Problem: What is the target, and what does its binding site offer? Solution: It is a plasmid stabilization protein from Campylobacterota, and the sequence shown may be one domain of it. Every structure and every binding outcome described here is a model's prediction, not a laboratory finding, and whether any design really binds is unknown.

Target sequence: MKIIESKQFKDELRVIAFYIKKDKLSASLSFVTLLKKKIRDLKDFPYQYKKSIYFDNEEIRDMVYTGYTIVYEVNQEQNTLELLSIFNQNLPDL

The site mixes greasy and acidic surface. Helix residues Q8, D11, E12, V15, I16, Y19 and K22 form one side. Strand residues I60, V71, E73, E82, L84, S85 and F87 form the middle, and loops carrying I53 to N57 and N88 to L94 border it.

The binder is a 91-residue helical miniprotein, and it is the first baseline.

Starting binder: SAARELLEYAERLEEEARGRGARRYRRGRSPRSRRRYARYVARRALNYQSARGLRLPREDERRLREAYETGDPERYREAFRRPKRYLRRLL

Backbone model:
């Protein structure tokens, strides 16, 4: 199964990593490294996370990792897993 | 600059919301699917601007939150227009 990172996912991950880095560089590096490892593990059990609350599509799932939601789509015909978006589970404070 | 990046991001989200390219068939056409998608777009916009450290005017942030909470397609379209106008003035 091939992992595909969409442009939007890449952009959203970049700004999240930048945000965490402003607090602590080592935390940012650990976040990205461990997230990538978790994403690789999705290939073994693509449906382990619940159906996305943002779509009417059983193939789109919401992975939860350390306070973030990662939205991804499984394509069984092409044997791919596409990462669509990543964002904080909590709304930003005002 | 942060304002330029956020404007470009908002434009990409707006294009995605209009169903151009590969994103079109993911969204669905029903009122329920449109509300779910409006929440999705609004949530991503709120997180992106917050993570980038650029603060929108309080009224604009409130409108983005309302778009997320209601899922109203009209409200999420407003969530693009005013922030884009504001960001352009910063450039």
């Amino acid at each position: 199964m091939k992992i595909i990172e969409s442009k939007q996912f890449k952009d959203e991950l970049r700004v999240i990593a930048f945000y965490i880095k402003k607090d602590k560089l080592s935390a940012s590096l650990s976040f990205v490294t461990l997230l990538k490892k978790k994403i690789r593990d999705l290939k073994d059990f693509p449906y382990q996370y619940k159906k996305s609350i943002y779509f009417d599509n059983e193939e789109i799932r919401d992975m939860v990792y350390t306070g973030y939601t990662i939205v991804y789509e499984v394509n069984q015909e092409q044997n791919t897993l596409e990462l669509l978006s990543i964002f904080n589970q909590n709304l930003p404070d005002l | 600059s942060a304002a330029r990046e956020l404007l470009e991001y908002a434009e990409r989200l707006e294009e995605e919301a209009r169903g151009r390219g590969a994103r079109r068939y993911r969204r669905g056409r029903s009122p329920r699917s449109r509300r779910r998608y409006a929440r999705y777009v609004a949530r991503r916009a709120l997180n992106y601007q917050s993570a980038r450290g650029l603060r929108l005017p309080r009224e604009d942030e409130r409108r983005l939150r309302e778009a997320y909470e209601t899922g109203d397609p009209e409200r999420y379209r407003e969530a693009f227009r005013r922030p884009k106008r504001y960001l352009r003035r910063l450039l």

In its model, binder R26 reaches target E73 and E82, Y40 sits among Y54, F55, V71, S85 and F87, and R43 and N47 hydrogen-bond to the backbone around N88. Below, each substitution is written with the binder's residue, and each step is compared with the current baseline.

Problem: Step 1 is Q49I, on helix 3. Q49 has no steady contact with the target. Is the predicted effect of Q49I on affinity positive, negative, or null?

Solution: Positive. The variant is predicted to bind better and becomes the baseline. I49 makes no steady contact either, and R65 loses its packing on target L94, so the contacts don't explain the gain.

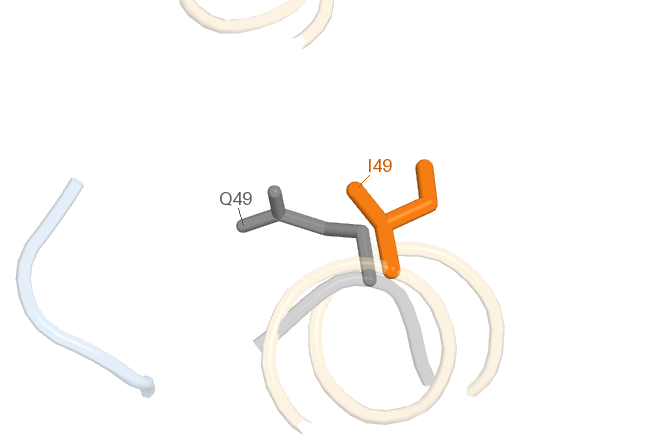
Q49I, with the old side chain in gray and the new one in orange; target residues are shown in blue where near, but none is close enough to be drawn here. Here and below, any dashes link polar atoms that lie close in one sampled model; only those that persist from model to model count as bonds in the text.

Problem: Step 2 is R36Q + L46M + Y48K, all on helix 3. R36 packs on target Y54 and forms a salt bridge with D56, L46 packs on P92, and Y48 packs on D11, E12 and V15. What is the expected affinity change for this variant?

Solution: A large decrease, so the baseline stays. The model no longer places the binder with confidence, and new contacts can't be read. Losing the positive charge of R36 opposite D56 may contribute, but the three substitutions can't be separated.

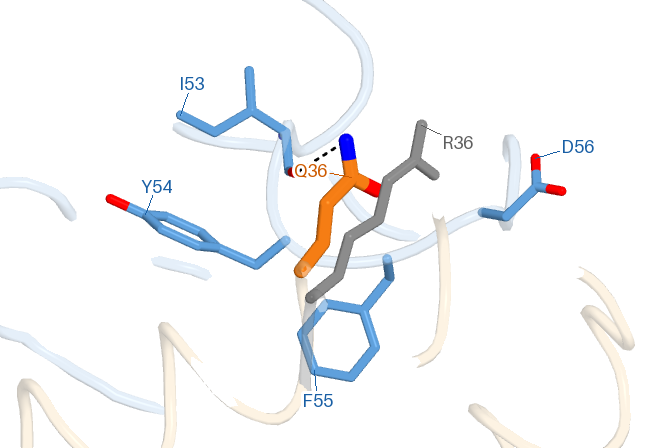
R36Q, with target residues I53, Y54, F55 and D56.

Problem: Step 3 is R23I, on helix 2. R23 has no steady target contact. Can R23I be regarded as beneficial for predicted engagement of the target?

Solution: No, it is predicted to be detrimental, and the baseline stays. I23 has no steady contact either, so the contacts leave the loss unexplained.

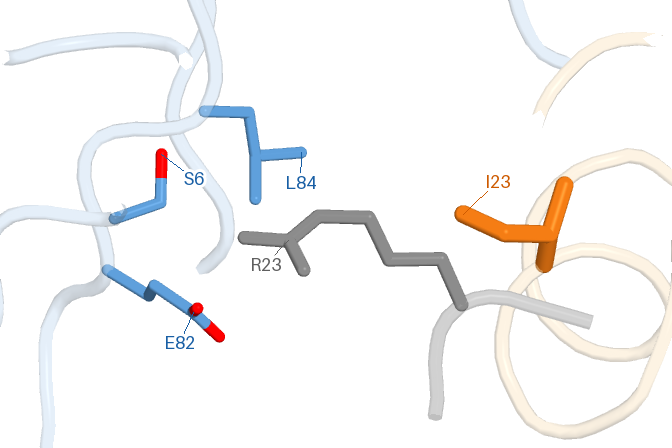
R23I, with target residues S6, E82 and L84.

Problem: Step 4 is R12E + A51L. On helix 1, R12 packs on target K7 and Q8, hydrogen-bonds to Q8 and forms a salt bridge with D11. On helix 3, A51 packs on V15. Describe the predicted binding consequence.

Solution: Decline. The baseline stays. E12 makes no steady contact, while L51 packs on V15 and Y19. A negative side chain facing target D11 is a plausible liability, though this pair alone can't show which substitution costs more.

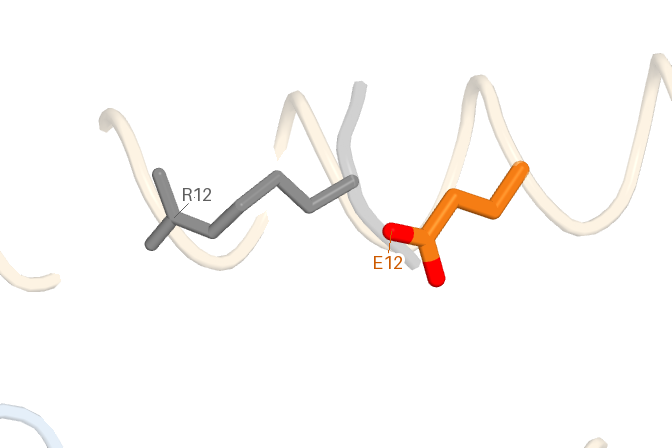
R12E, with the old binder laid onto the new pose; no target residue is close enough to be drawn.

Problem: Step 5 is A51L alone. A51, near the end of helix 3, packs on target V15. How would A51L change the predicted interaction with the target?

Solution: It would weaken it, and the baseline stays. L51 actually gains packing on I16 and Y19, but R36 loses its salt bridge with D56. Perhaps the larger side chain shifts the binder slightly, at a cost elsewhere.

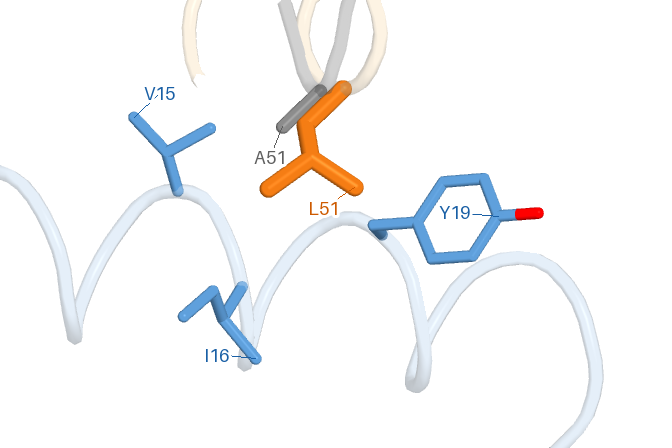
A51L, with target residues V15, I16 and Y19.

Problem: Step 6 is Y9H + Y25N + Y68H, on helices 1, 2 and 4. Y9 packs on target Q8 and E12 and hydrogen-bonds to E12, Y25 has no steady contact, and Y68 packs on L91. Is the predicted effect on affinity positive, negative, or null?

Solution: Negative, and strongly so. The baseline stays. The modelled pose is no longer confident. Removing three large aromatic phenol side chains at once may cost packing, but no single one can be blamed.

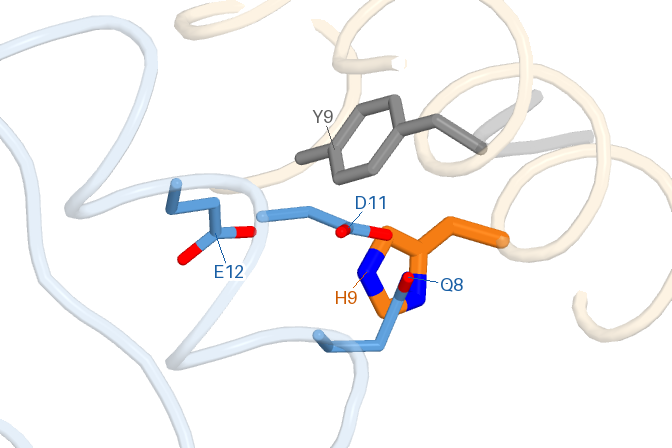
Y9H, laid onto the earlier design's pose, with target residues Q8, D11 and E12.

Problem: Step 7 is Y40F, in the middle of helix 3. Y40 packs on target Y54, F55, V71, S85 and F87 and hydrogen-bonds to S85. What is the expected affinity change for the Y40F variant?

Solution: A large decrease, and the baseline stays. F40 keeps all the packing but loses the hydrogen bond to S85, which phenylalanine's side chain can't make. That loss is the likeliest local reason, though R36 also loses its salt bridge with D56.

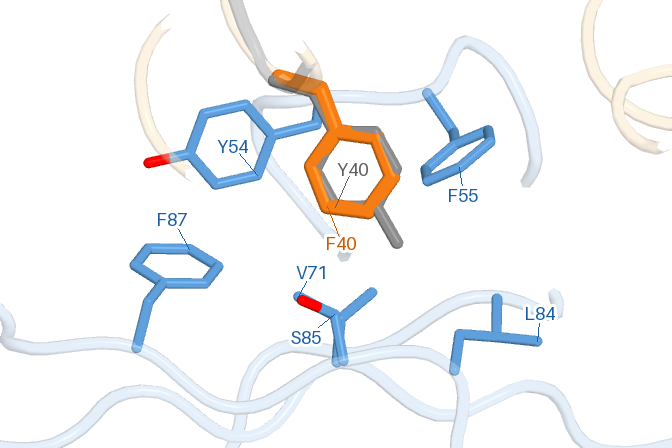
Y40F, with target residues Y54, F55, V71, L84, S85 and F87.

Problem: Step 8 is Y25K, on helix 2. Y25 has no steady target contact. Can Y25K be regarded as beneficial for predicted engagement of the target?

Solution: No, it is predicted to be detrimental, and the baseline stays. K25 only grazes target N57, and the R36 salt bridge with D56 disappears. The new charge apparently finds no firm partner.

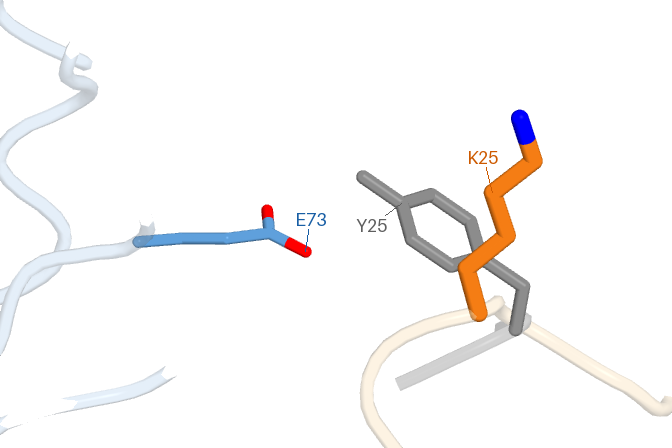
Y25K, with target residue E73.

Problem: Step 9 is R65V, on helix 4. The side chain of R65 hydrogen-bonds to the backbone of target P92. Describe the predicted binding consequence of the R65V variant.

Solution: Decline. The baseline stays. V65 makes only a marginal contact with L94. Its side chain can't hydrogen-bond, which probably matters, although E5 and Y9 on helix 1 also lose contacts.

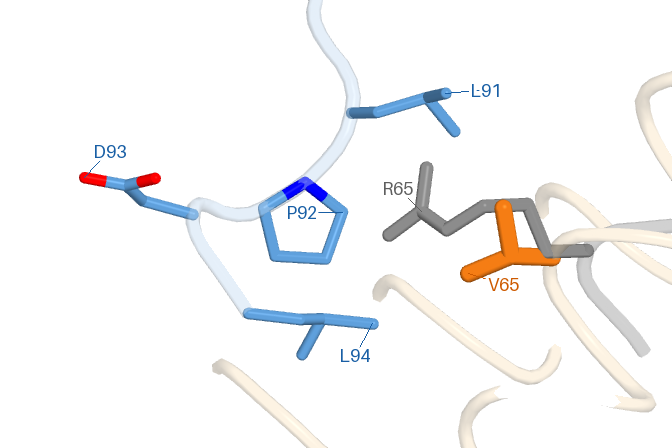
R65V, with target residues L91, P92, D93 and L94.

Problem: Step 10 is Y25R + S50K + E61V, on helices 2, 3 and 4. Y25 has no steady contact, S50 packs on target P92, and E61 packs on L94. How would this variant change the predicted interaction with the target?

Solution: It would strengthen it, and the variant becomes the baseline. K50 now packs on both P92 and L94, and V61 still packs on L94, while R25 has no steady contact yet. Valine plausibly suits greasy L94 better than a charged glutamate, but the gain belongs to the group.

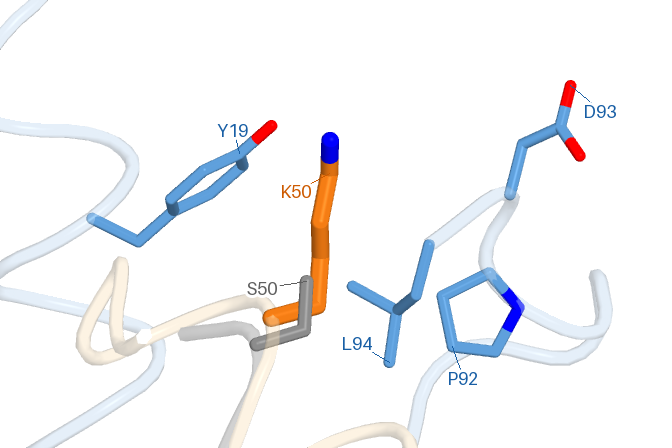
S50K, with target residues Y19, P92, D93 and L94.

Problem: Step 11 is L13K + R52H. L13, on helix 1, only brushes target Q8, and R52, on helix 3, packs on V15. Is the predicted effect on affinity positive, negative, or null?

Solution: Negative, by a large margin, and the baseline stays. The pose loses its confidence, so the contacts can't explain the loss or assign it to either substitution.

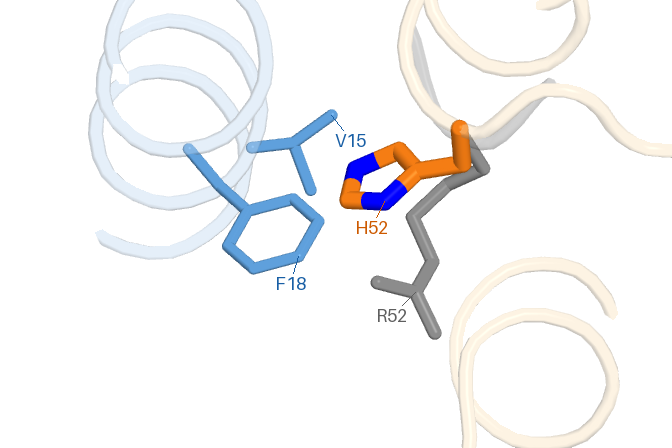
R52H, laid onto the earlier design's pose, with target residues V15 and F18.

Problem: Step 12 is R27K + A51L. R27, in the loop after helix 2, has no steady contact, and A51 packs on target V15 and Y19. What is the expected affinity change for this variant?

Solution: An increase, and the variant becomes the baseline. K27 packs on N57, L51 packs on V15, I16 and Y19, and R25 gains contacts with F55 and N57. The greasy leucine suits this patch, yet A51L alone is predicted to hurt in step 5, so its value seems to depend on the surrounding design.

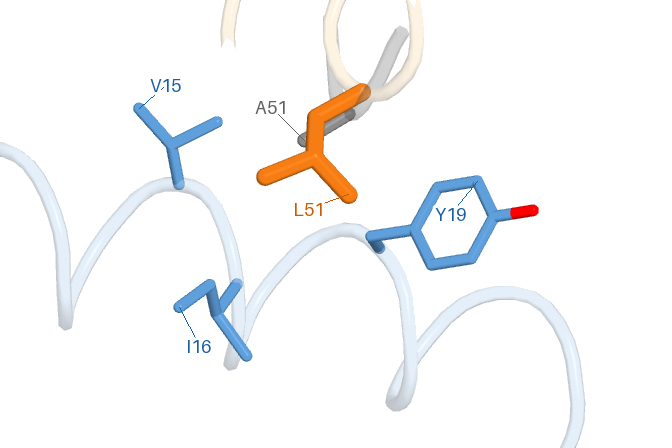
A51L, with target residues V15, I16 and Y19.

Problem: Step 13 is Y37F, on helix 3. Y37 packs on target F55. Can Y37F be regarded as beneficial for predicted engagement of the target?

Solution: No, it is predicted to be strongly detrimental, and the baseline stays. F37 still packs on F55, but R25 loses its contacts with F55, I60 and N57. The missing hydroxyl may matter indirectly, as the model shows it no partner on the target.

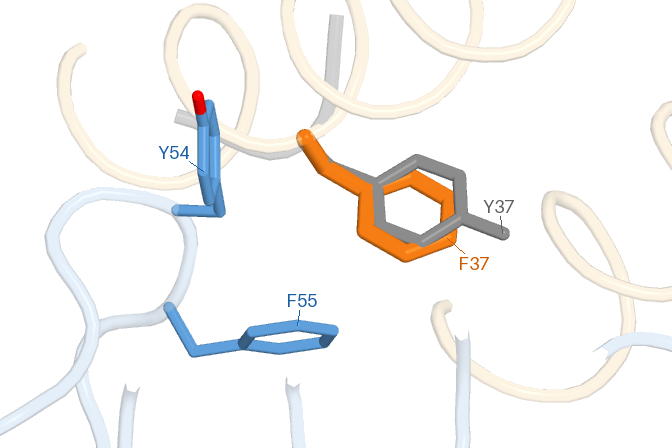
Y37F, with target residues Y54 and F55.

Problem: Step 14 is R43Q + R52F + E69D. On helix 3, R43 packs on target Y54, F87 and L91 and its side chain hydrogen-bonds to the backbone of N88 and N90, while R52 packs on V15. E69, on helix 4, has no steady contact. Describe the predicted binding consequence.

Solution: Decline, and a steep one. The baseline stays. Q43 loses Y54 but keeps F87, L91 and backbone hydrogen bonds, F52 still packs on V15, and D69 touches nothing steadily. These modest changes don't account for the size of the loss.

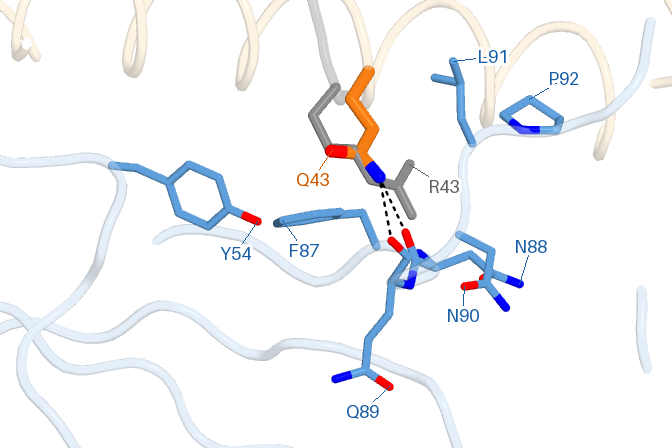
R43Q, with target residues Y54, F87, N88, Q89, N90, L91 and P92.

Problem: Step 15 is E16Y + S33K + R36F. E16, on helix 1, barely meets target Q8, and S33, on helix 3, has no steady contact. R36, also on helix 3, packs on Y54, F55 and D56 and its side chain hydrogen-bonds to the backbone of I53. How would this variant change the predicted interaction?

Solution: It would weaken it greatly, and the baseline stays. No confident pose remains to inspect. Phenylalanine can't replace the charge or hydrogen bonding of R36, a plausible part of a shared loss.

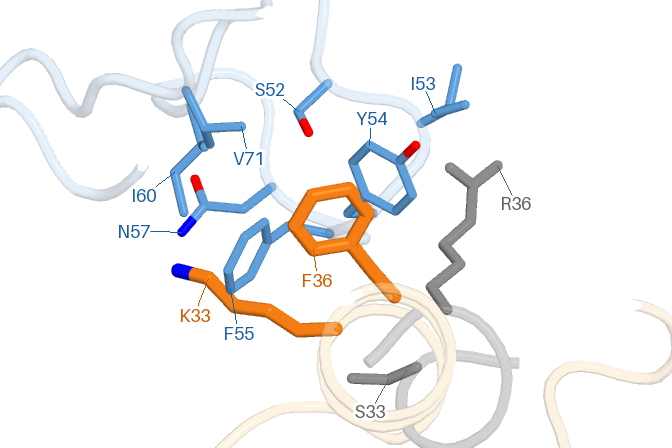
R36F and S33K, laid onto the earlier design's pose, with target residues S52, I53, Y54, F55, N57, I60 and V71.

Problem: Step 16 is R25K + R36M + L51H. R25, on helix 2, packs on target F55, I60, E73 and L84, forms salt bridges with E73 and E82, and hydrogen-bonds to N57 through its own backbone. On helix 3, R36 contacts I53 to D56, and L51 packs on V15, I16 and Y19. Is the predicted effect on affinity positive, negative, or null?

Solution: Negative, and large. The baseline stays. K25 loses every steady contact, M36 keeps its packing but not the hydrogen bond, and H51 keeps its packing and adds a hydrogen bond to target Y68. The lost salt bridges at position 25 are the clearest visible damage, though the substitutions come together.

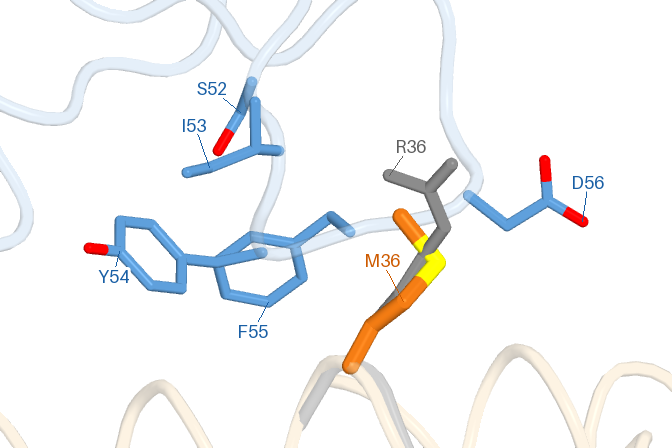
R36M, with target residues S52, I53, Y54, F55 and D56.

Problem: Step 17 is Y40F + R43I + Y48F, all on helix 3. Y40 packs on target Y54, F55, S85 and F87. R43 packs on Y54, F87 and L91 and its side chain hydrogen-bonds to the backbone of N88 and N90. Y48 hardly meets V15. What is the expected affinity change for this variant?

Solution: An increase, and the variant becomes the baseline. F40 keeps its packing, I43 packs on Y54, F87 and Q89, and F48 has no steady contact. Unlike in step 7, Y40 has no hydrogen bond to S85 to lose here, which may be why phenylalanine is tolerated.

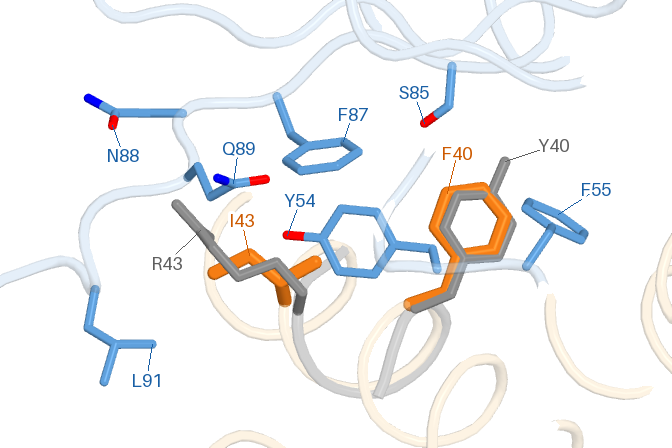
R43I and Y40F, with target residues Y54, F55, S85, F87, N88, Q89 and L91.

Problem: Step 18 is R23I + Y37F + R58E, on helices 2, 3 and 4. Y37 packs on target F55, while R23 and R58 have no steady contact. Can this variant be regarded as beneficial for predicted engagement of the target?

Solution: No, it is predicted to be detrimental, and the baseline stays. I23 gains packing on L84, but F37 only skims Y54, E58 touches nothing steadily, and R25 again loses F55 and N57. Weaker contact around F55 is a likely contributor.

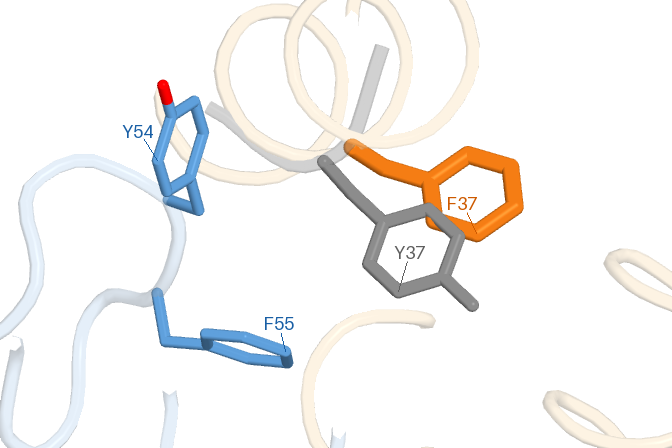
Y37F, with target residues Y54 and F55.

Problem: Which design is best overall? Solution: The baseline from step 17, predicted to bind far better than the starting binder. It carries Y25R, R27K, Y40F, R43I, Y48F, Q49I, S50K, A51L and E61V.

Final binder: SAARELLEYAERLEEEARGRGARRRRKGRSPRSRRRYARFVAIRALNFIKLRGLRLPREDVRRLREAYETGDPERYREAFRRPKRYLRRLL

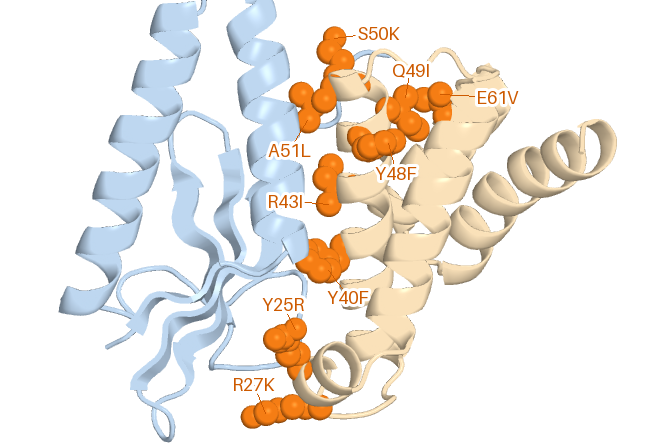
The whole final complex, with the target in pale blue, the binder in pale orange, and the side chains that differ from the start as orange spheres.

Problem: What does this target want from a binder? Solution: The predictions favor helix 3 as the core of the interface, with helix 2 supplying positive charge. Position 25 suits arginine once it reaches target E73 and E82 while lying against F55, I60 and L84; lysine there does poorly in both steps that try it, once alone and once in a group. Position 36 is best left as arginine beside Y54, F55 and D56, since glutamine, phenylalanine and methionine all appear in much weaker variants, though never alone.

Position 40 needs an aromatic ring against Y54, F55 and F87, and its hydroxyl seems to count only when it bonds to S85. Position 37 favors tyrosine, as phenylalanine fails alone and in a group. Position 43 accepts isoleucine in the best design, while glutamine appears in a poor one. Position 51 can use leucine against V15, I16 and Y19, but only in the right context. Near P92 and L94, K50 and V61 belong to a favorable group, and R65 is worth keeping for its hydrogen bond to the P92 backbone.

What to avoid is removing these arginines, or putting negative charge at position 12 near target D11, though that last caution rests on a paired substitution. It also pays to distrust a local gain in packing: step 5 shows one arriving with a predicted loss overall.